Reshaping a minibinder for a bacterial helix-turn-helix protein

The target, a bacterial helix-turn-helix protein: MTYSPWTYWPIYANHNSTMRNDLCTIARFVLKKQRALLKISQEDLADRCQLDRTYISGFERGVRNISLNSLDKIIHGLGLTYEDFFNLCLQDFEENK

The starting design, a 94-residue minibinder: SAKEENKKSFYNTIMSKAKPEDKEEFKKQFVLLAPRMDKIGEKMNKAKSEKKLAIFRDFSIQLLDAMLDAVDGIISFEQLGNKMKEIDKLLKEN

The predicted pose of the binder on its target:
């Protein structure tokens, strides 16, 4: 069996769909955009959330679902209120439906 | 081959996302990335356990994530270079 370090790129593309047909996808795009606006690394966010970097990476790549507890940690680690987060999700859904 | 197609697809994605003024720098970054990805591939194919394979798989994911963050402007080219050096150190340790 031969392994390639590039194999995970198509997995990215397949799971990083832009279709907003579930809540986890909406949350993924909203929270990734917020991390981008803050210009912080996955490591920095993971530290703020007391989560592993691999957890943040897997969530952002669309290869893992997150628990509501982890979602709560990420929302607060990004400095969002629940109102902020829900409004951003609604906006993202309306703009990409 | 599928391996070369995935590498080319990633390169094309980075170039399509890059700002015009950054395209030459991202070409340089890809030249720097490629031998590290090759080394990771060597380690993956020599790995004696699923635990070791998973470690090397994560190294490749870290580099891909960092390159994507760089092209999206989330991290600087300096931070991207630091990630590559970090992976170099981790490869020596494993």
């Amino acid at each position: 069996m031969t392994y390639s370090p590039w194999t995970y790129w198509p997995i990215y593309a397949n799971h990083n769909s832009t279709m907003r047909n579930d809540l986890c996808t909406i949350a993924r795009f909203v929270l990734k955009k917020q991390r981008a606006l803050l210009k912080i690394s996955q490591e920095d966010l993971a530290d703020r959330c007391q989560l592993d970097r691999t957890y943040i990476s897997g969530f952002e790549r669309g290869v893992r679902n997150i628990s509501l507890n982890s979602l709560d940690k990420i929302i607060h680690g990004l400095g969002l209120t629940y109102e902020d987060f829900f409004n951003l999700c609604l906006q993202d859904f309306e703009e990409n439906k | 081959s599928a391996k070369e197609e995935n590498k080319k697809s990633f390169y094309n994605t980075i170039m399509s996302k890059a700002k015009p003024e950054d395209k030459e720098e991202f070409k340089k970054q890809f030249v720097l990335l490629a031998p590290r990805m090759d080394k990771i591939g060597e380690k993956m194919n020599k790995a004696k356990s699923e635990k070791k394979l998973a470690i090397f798989r994560d190294f490749s994911i870290q580099l891909l994530d960092a390159m994507l963050d760089a092209v999206d402007g989330i991290i600087s080219f300096e931070q991207l270079g630091n990630k590559m050096k970090e992976i170099d150190k981790l490869l020596k340790e494993n």

The site has two parts. One is the target's N-terminal stretch, rich in ring-shaped side chains such as Tyr3, Pro5, Trp6 and Tyr8. The other is a polar surface, with Arg35, Gln42, Glu43, Arg53, Ser57 and Arg61 on helices and Lys39 and Ser41 in a loop. Every structure and outcome here is computed, not measured. Each trial alters the parent sequence, meaning the best design so far.

Before we order I74Y, is it predicted to hurt binding? Yes, badly. In a binder loop, Ile74 rests against the target's Ala36 and Lys39. With tyrosine, no reliable complex emerges, perhaps because the ring is too bulky.

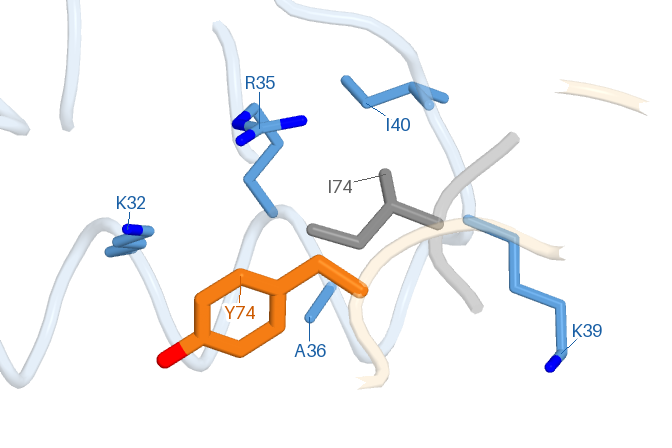
I74Y near the target's Ala36 and Lys39, with the old side chain gray, the new one orange and target residues blue. These views use one predicted model apiece and draw its polar contacts as dashes; the discussion ignores those that don't recur across predictions.

Does D58G reduce predicted affinity? Yes, sharply. Asp58, on the binder's third helix, forms a salt bridge with the target's Arg53, and the variant has no convincing pose. Glycine removes the charge and tends to loosen helices, so either effect could be responsible.

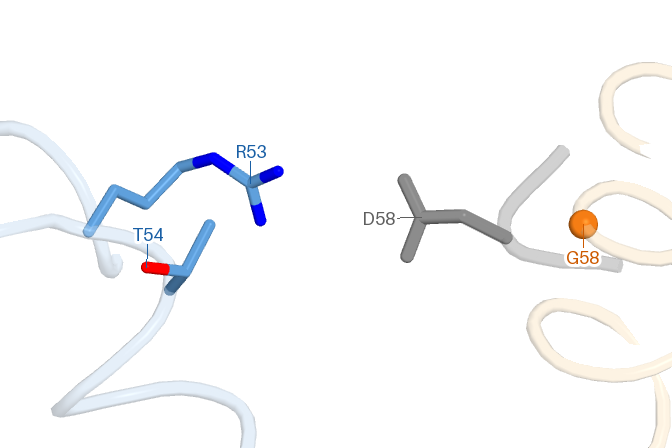
D58G beside the target's Arg53 and Thr54.

Is K7E with D72G predicted to improve on the parent sequence? No, they are roughly equal. Position 7, on the binder's first helix, leans on the target's Trp6 with either charge. Asp72, on the third helix, only grazes the target's Lys32, and glycine makes no lasting contact. The binder's Asp65 also loses a hydrogen bond to the target's Tyr12, apparently at little cost.

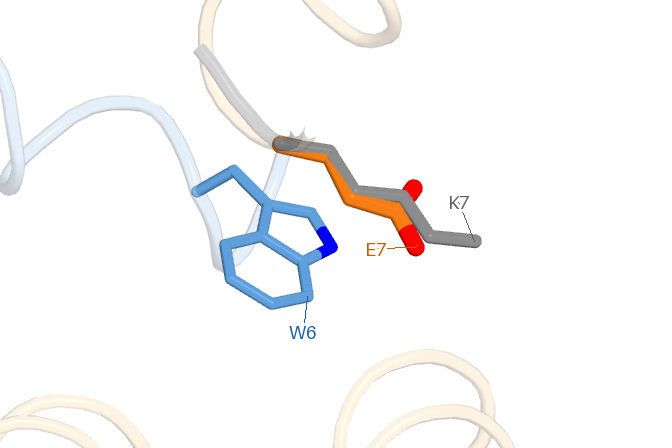
K7E beside the target's Trp6.

Would I61V be expected to hurt binding? No, it is essentially neutral. From the binder's third helix, valine reaches the target's Tyr8 and Arg61 just as isoleucine does, so the extra carbon seems dispensable.

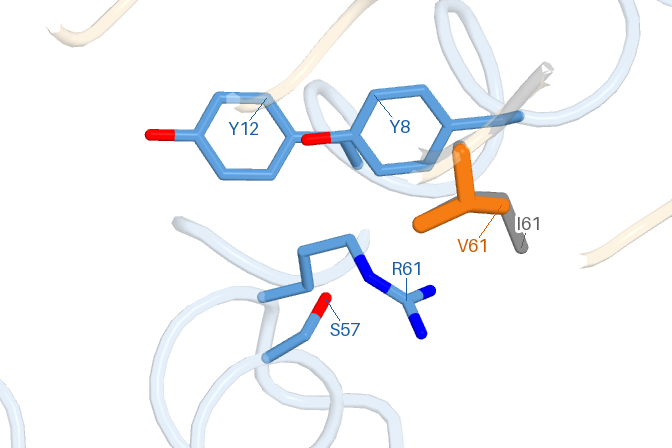
I61V among the target's Tyr8, Tyr12, Ser57 and Arg61.

Do F10Y and K83R together lower modelled affinity? Yes, it falls. Tyr10, on the binder's first helix, keeps phenylalanine's contacts with the target's Trp6 and Trp9. On the fourth helix, Lys83 pairs with the target's Glu43, whereas Arg83 sits near the like-charged Arg35. The binder's Asp65 also loses its salt bridge to Arg53, though Asp69 gains one to the target's Lys32. The reshuffled charges may explain the drop, but neither substitution is isolated.

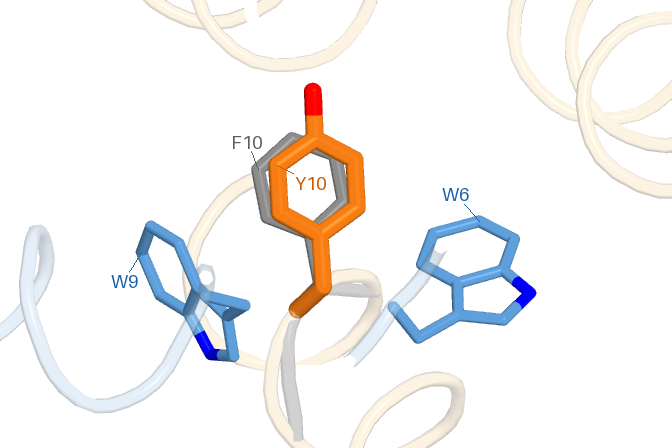
F10Y near the target's Trp6 and Trp9, with the old binder laid onto the new pose.

Does L33M with N45Y beat the parent sequence in the predictions? No, it comes out about level. Both sit on the binder's second helix. Met33 settles against the target's Trp6, which leucine only brushes. Tyr45 gives up asparagine's contacts with the target's Thr2 and Tyr3, including a hydrogen bond to the Tyr3 backbone. A gain may offset a loss, or both may matter little.

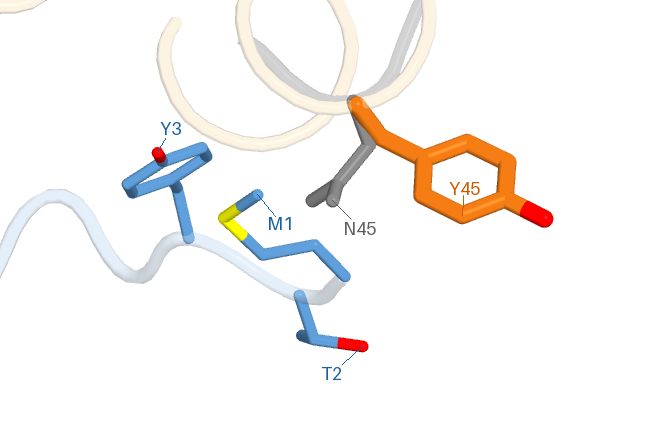
N45Y beside the target's Met1, Thr2 and Tyr3.

If we order M37W, should we expect binding to suffer? Yes, it is a step down. On the binder's second helix, tryptophan touches the target's Pro5 and Trp6 as methionine does. However, the binder's Phe30 and Leu64 lose Trp6, and Ile61 loses the target's Tyr8. Despite new contacts elsewhere, the large ring seems to crowd out its neighbours.

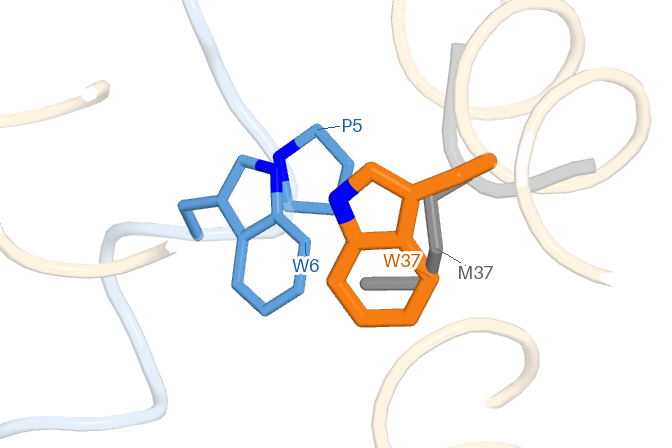
M37W against the target's Pro5 and Trp6.

Does N6D reduce predicted affinity? No, affinity seems to increase. Asn6, on the binder's first helix, lies against the target's Trp6 and Pro10. Aspartate keeps Trp6 and hydrogen-bonds to the target's Thr7, plausibly because its carboxylate is a strong acceptor. The helix lets go of the target's Trp9, while the binder's Leu33 gains Trp6, and its Leu64 and Asp65 engage the target's Tyr8. This variant becomes the parent sequence.

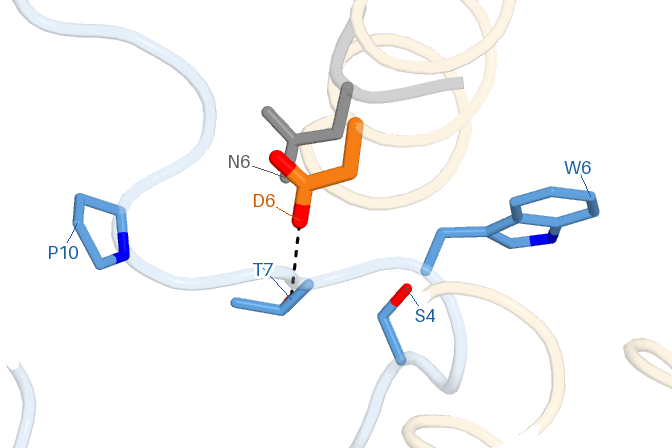
N6D among the target's Ser4, Trp6, Thr7 and Pro10.

Is Q62D with D65H a predicted improvement? No, it is a large step backward, with no dependable pose. On the binder's third helix, Gln62 rests on the target's Arg53. Asp65 forms a salt bridge with that arginine, hydrogen-bonds to the target's Tyr8 and Ser57, and touches Gln42. Histidine is unlikely to sustain this network, although Q62D may share the blame.

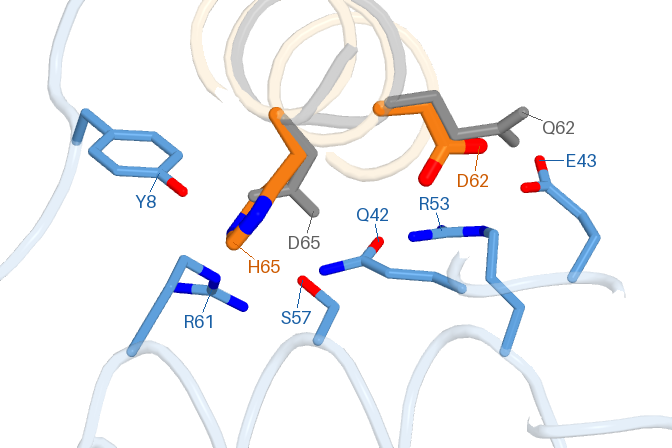
Q62D and D65H near the target's Tyr8, Arg53 and Ser57, with the variant laid onto the earlier design's pose.

Before we order I74E, is it predicted to hurt binding? Yes, severely, and no credible complex forms. The target's Lys39 might seem to invite an acid, but the binder's Ile74 makes a nonpolar contact with it and Ala36. Taken with the tyrosine result, this suggests the loop needs a compact, greasy side chain.

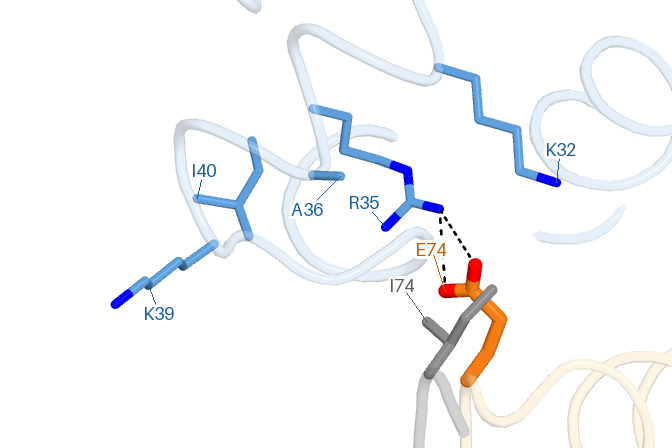
I74E near the target's Arg35, Ala36 and Lys39.

Do D6F and K7Q together lower computed affinity? Yes, steeply. On the binder's first helix, Gln7 touches the target's Trp6 as lysine does. Phe6 contacts the target's Trp6 and Pro10 but cannot hydrogen-bond to Thr7. The helix regains the target's Trp9, while the binder's Leu33 loses Trp6. Since position 7 tolerates glutamate in an earlier pair, D6F is the likelier cause.

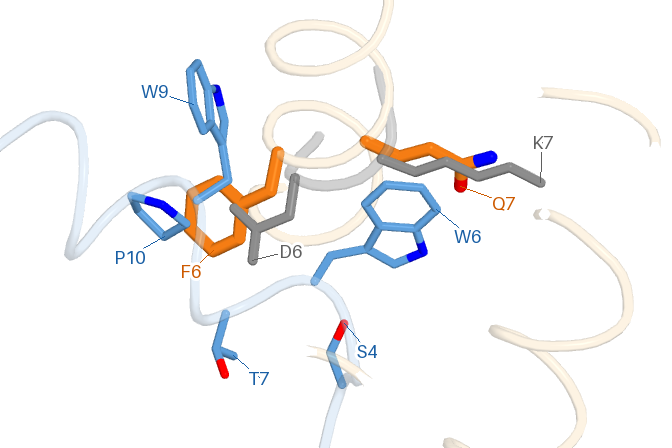
D6F and K7Q near the target's Trp6, Thr7, Trp9 and Pro10.

Does L68E outdo the parent sequence in the predictions? No, it falls far behind. Leu68, on the binder's third helix, lies against the target's Tyr8, whereas glutamate touches Ile11 instead. The binder's Leu64 also loses Tyr8, and hydrogen bonds to the target's Thr7 and Pro5 backbone disappear. A charge probably unsettles this hydrophobic patch.

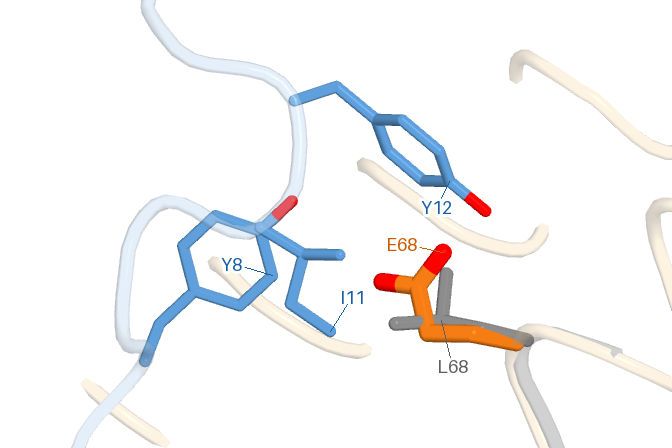
L68E among the target's Tyr8, Ile11 and Tyr12.

Would L64M with D65E be expected to hurt binding? Yes, greatly. On the binder's third helix, Met64 keeps the target's Trp6 but loses Tyr8. Glu65 still hydrogen-bonds to the target's Ser57 and adds a bond to Gln42, but it too leaves Tyr8, and its salt bridge moves from Arg53 to Arg61. Side-chain shape and reach seem to matter here, though the two effects cannot be separated.

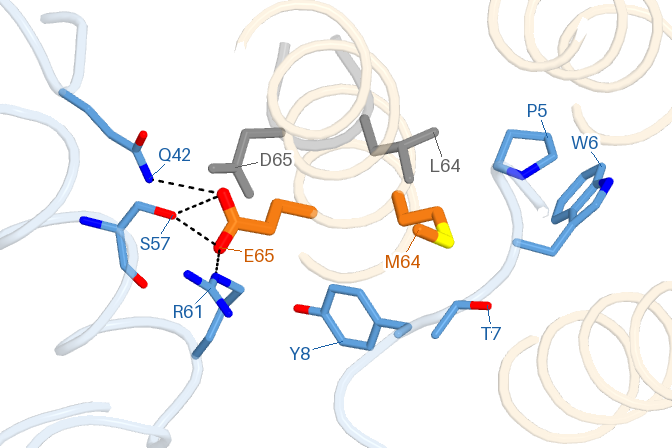
L64M and D65E near the target's Trp6, Tyr8, Ser57 and Arg61.

Does D69Y reduce predicted affinity? Yes, drastically, leaving no trustworthy pose. Asp69, on the binder's third helix, pairs with the target's Arg35. Tyrosine removes the charge and adds bulk, both probably unwelcome there.

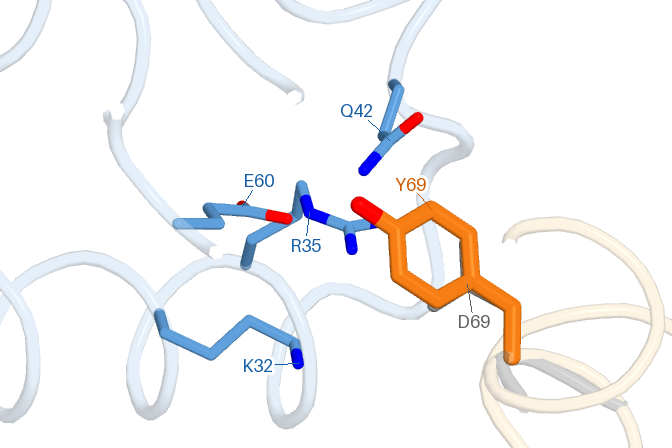
D69Y near the target's Lys32 and Arg35, with the variant laid onto the earlier design's pose.

Is I61G with D69Y a predicted improvement? No, it is far worse, again without a reliable complex. Glycine removes the binder side chain that meets the target's Tyr8 and Arg61. Since D69Y alone fares this poorly, the pair says little about position 61.

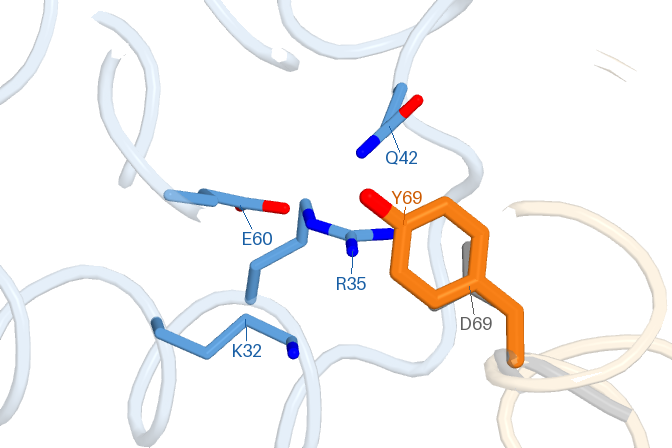
D69Y near the target's Arg35 and Gln42, with the variant laid onto the earlier design's pose.

Before we order K3N with I75T, is the pair predicted to hurt binding? No, it actually helps. On the binder's first helix, Asn3 keeps lysine's contact with the target's Ser4 and adds a hydrogen bond. In the binder's loop, Thr75 touches the target's Ser41 as isoleucine does, while the binder's Ile40 loses the target's Pro5. Small polar side chains plausibly suit both serines, but neither substitution can claim the credit alone. Both are kept.

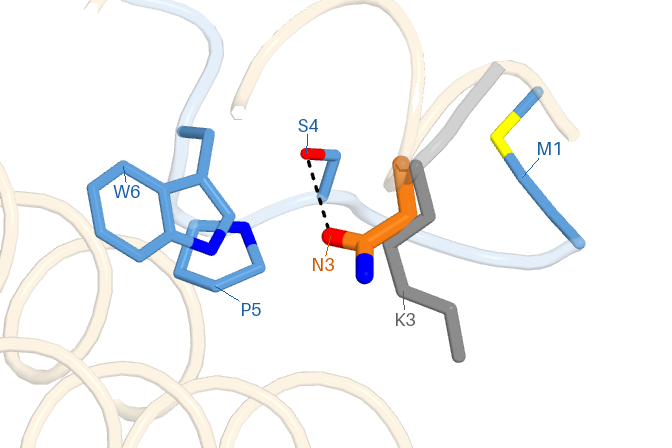
K3N near the target's Met1, Ser4, Pro5 and Trp6.

The best design therefore carries K3N, N6D and I75T. It is predicted to bind far better than the starting design, with a confidently modelled interface.

Its sequence: SANEEDKKSFYNTIMSKAKPEDKEEFKKQFVLLAPRMDKIGEKMNKAKSEKKLAIFRDFSIQLLDAMLDAVDGITSFEQLGNKMKEIDKLLKEN

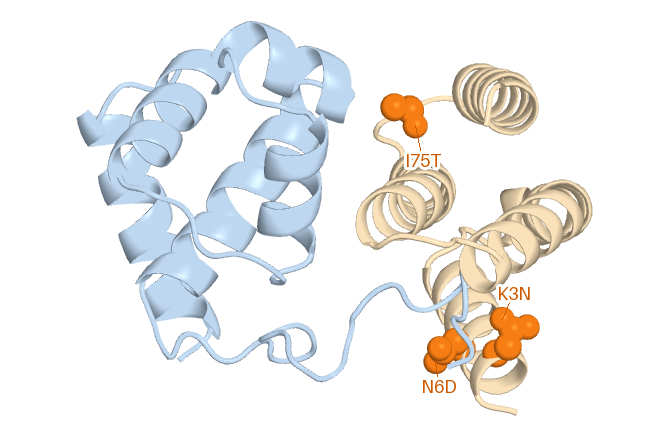
The final complex, with the target pale blue, the binder pale orange and the side chains that differ from the start as orange spheres.

So what does this target want? The predictions favor a hydrophobic cradle for its Pro5, Trp6 and Tyr8, built from the binder's Phe10, Phe30, Leu33, Met37, Leu64 and Leu68, with isoleucine or valine at 61. At the edge, they favor the binder's Asp6 bonding to the target's Thr7, and Asn3 together with Thr75 facing the target's serines.

On the polar surface, they favor aspartates at binder positions 58, 65 and 69, paired with the target's Arg53 and Arg35, and Ile74 against its Ala36 and Lys39. They weigh against large rings at binder positions 37, 69 and 74, acids at 68 and 74, and glycine at 58. Paired substitutions also suggest avoiding phenylalanine at 6 and leaving Asp65 alone.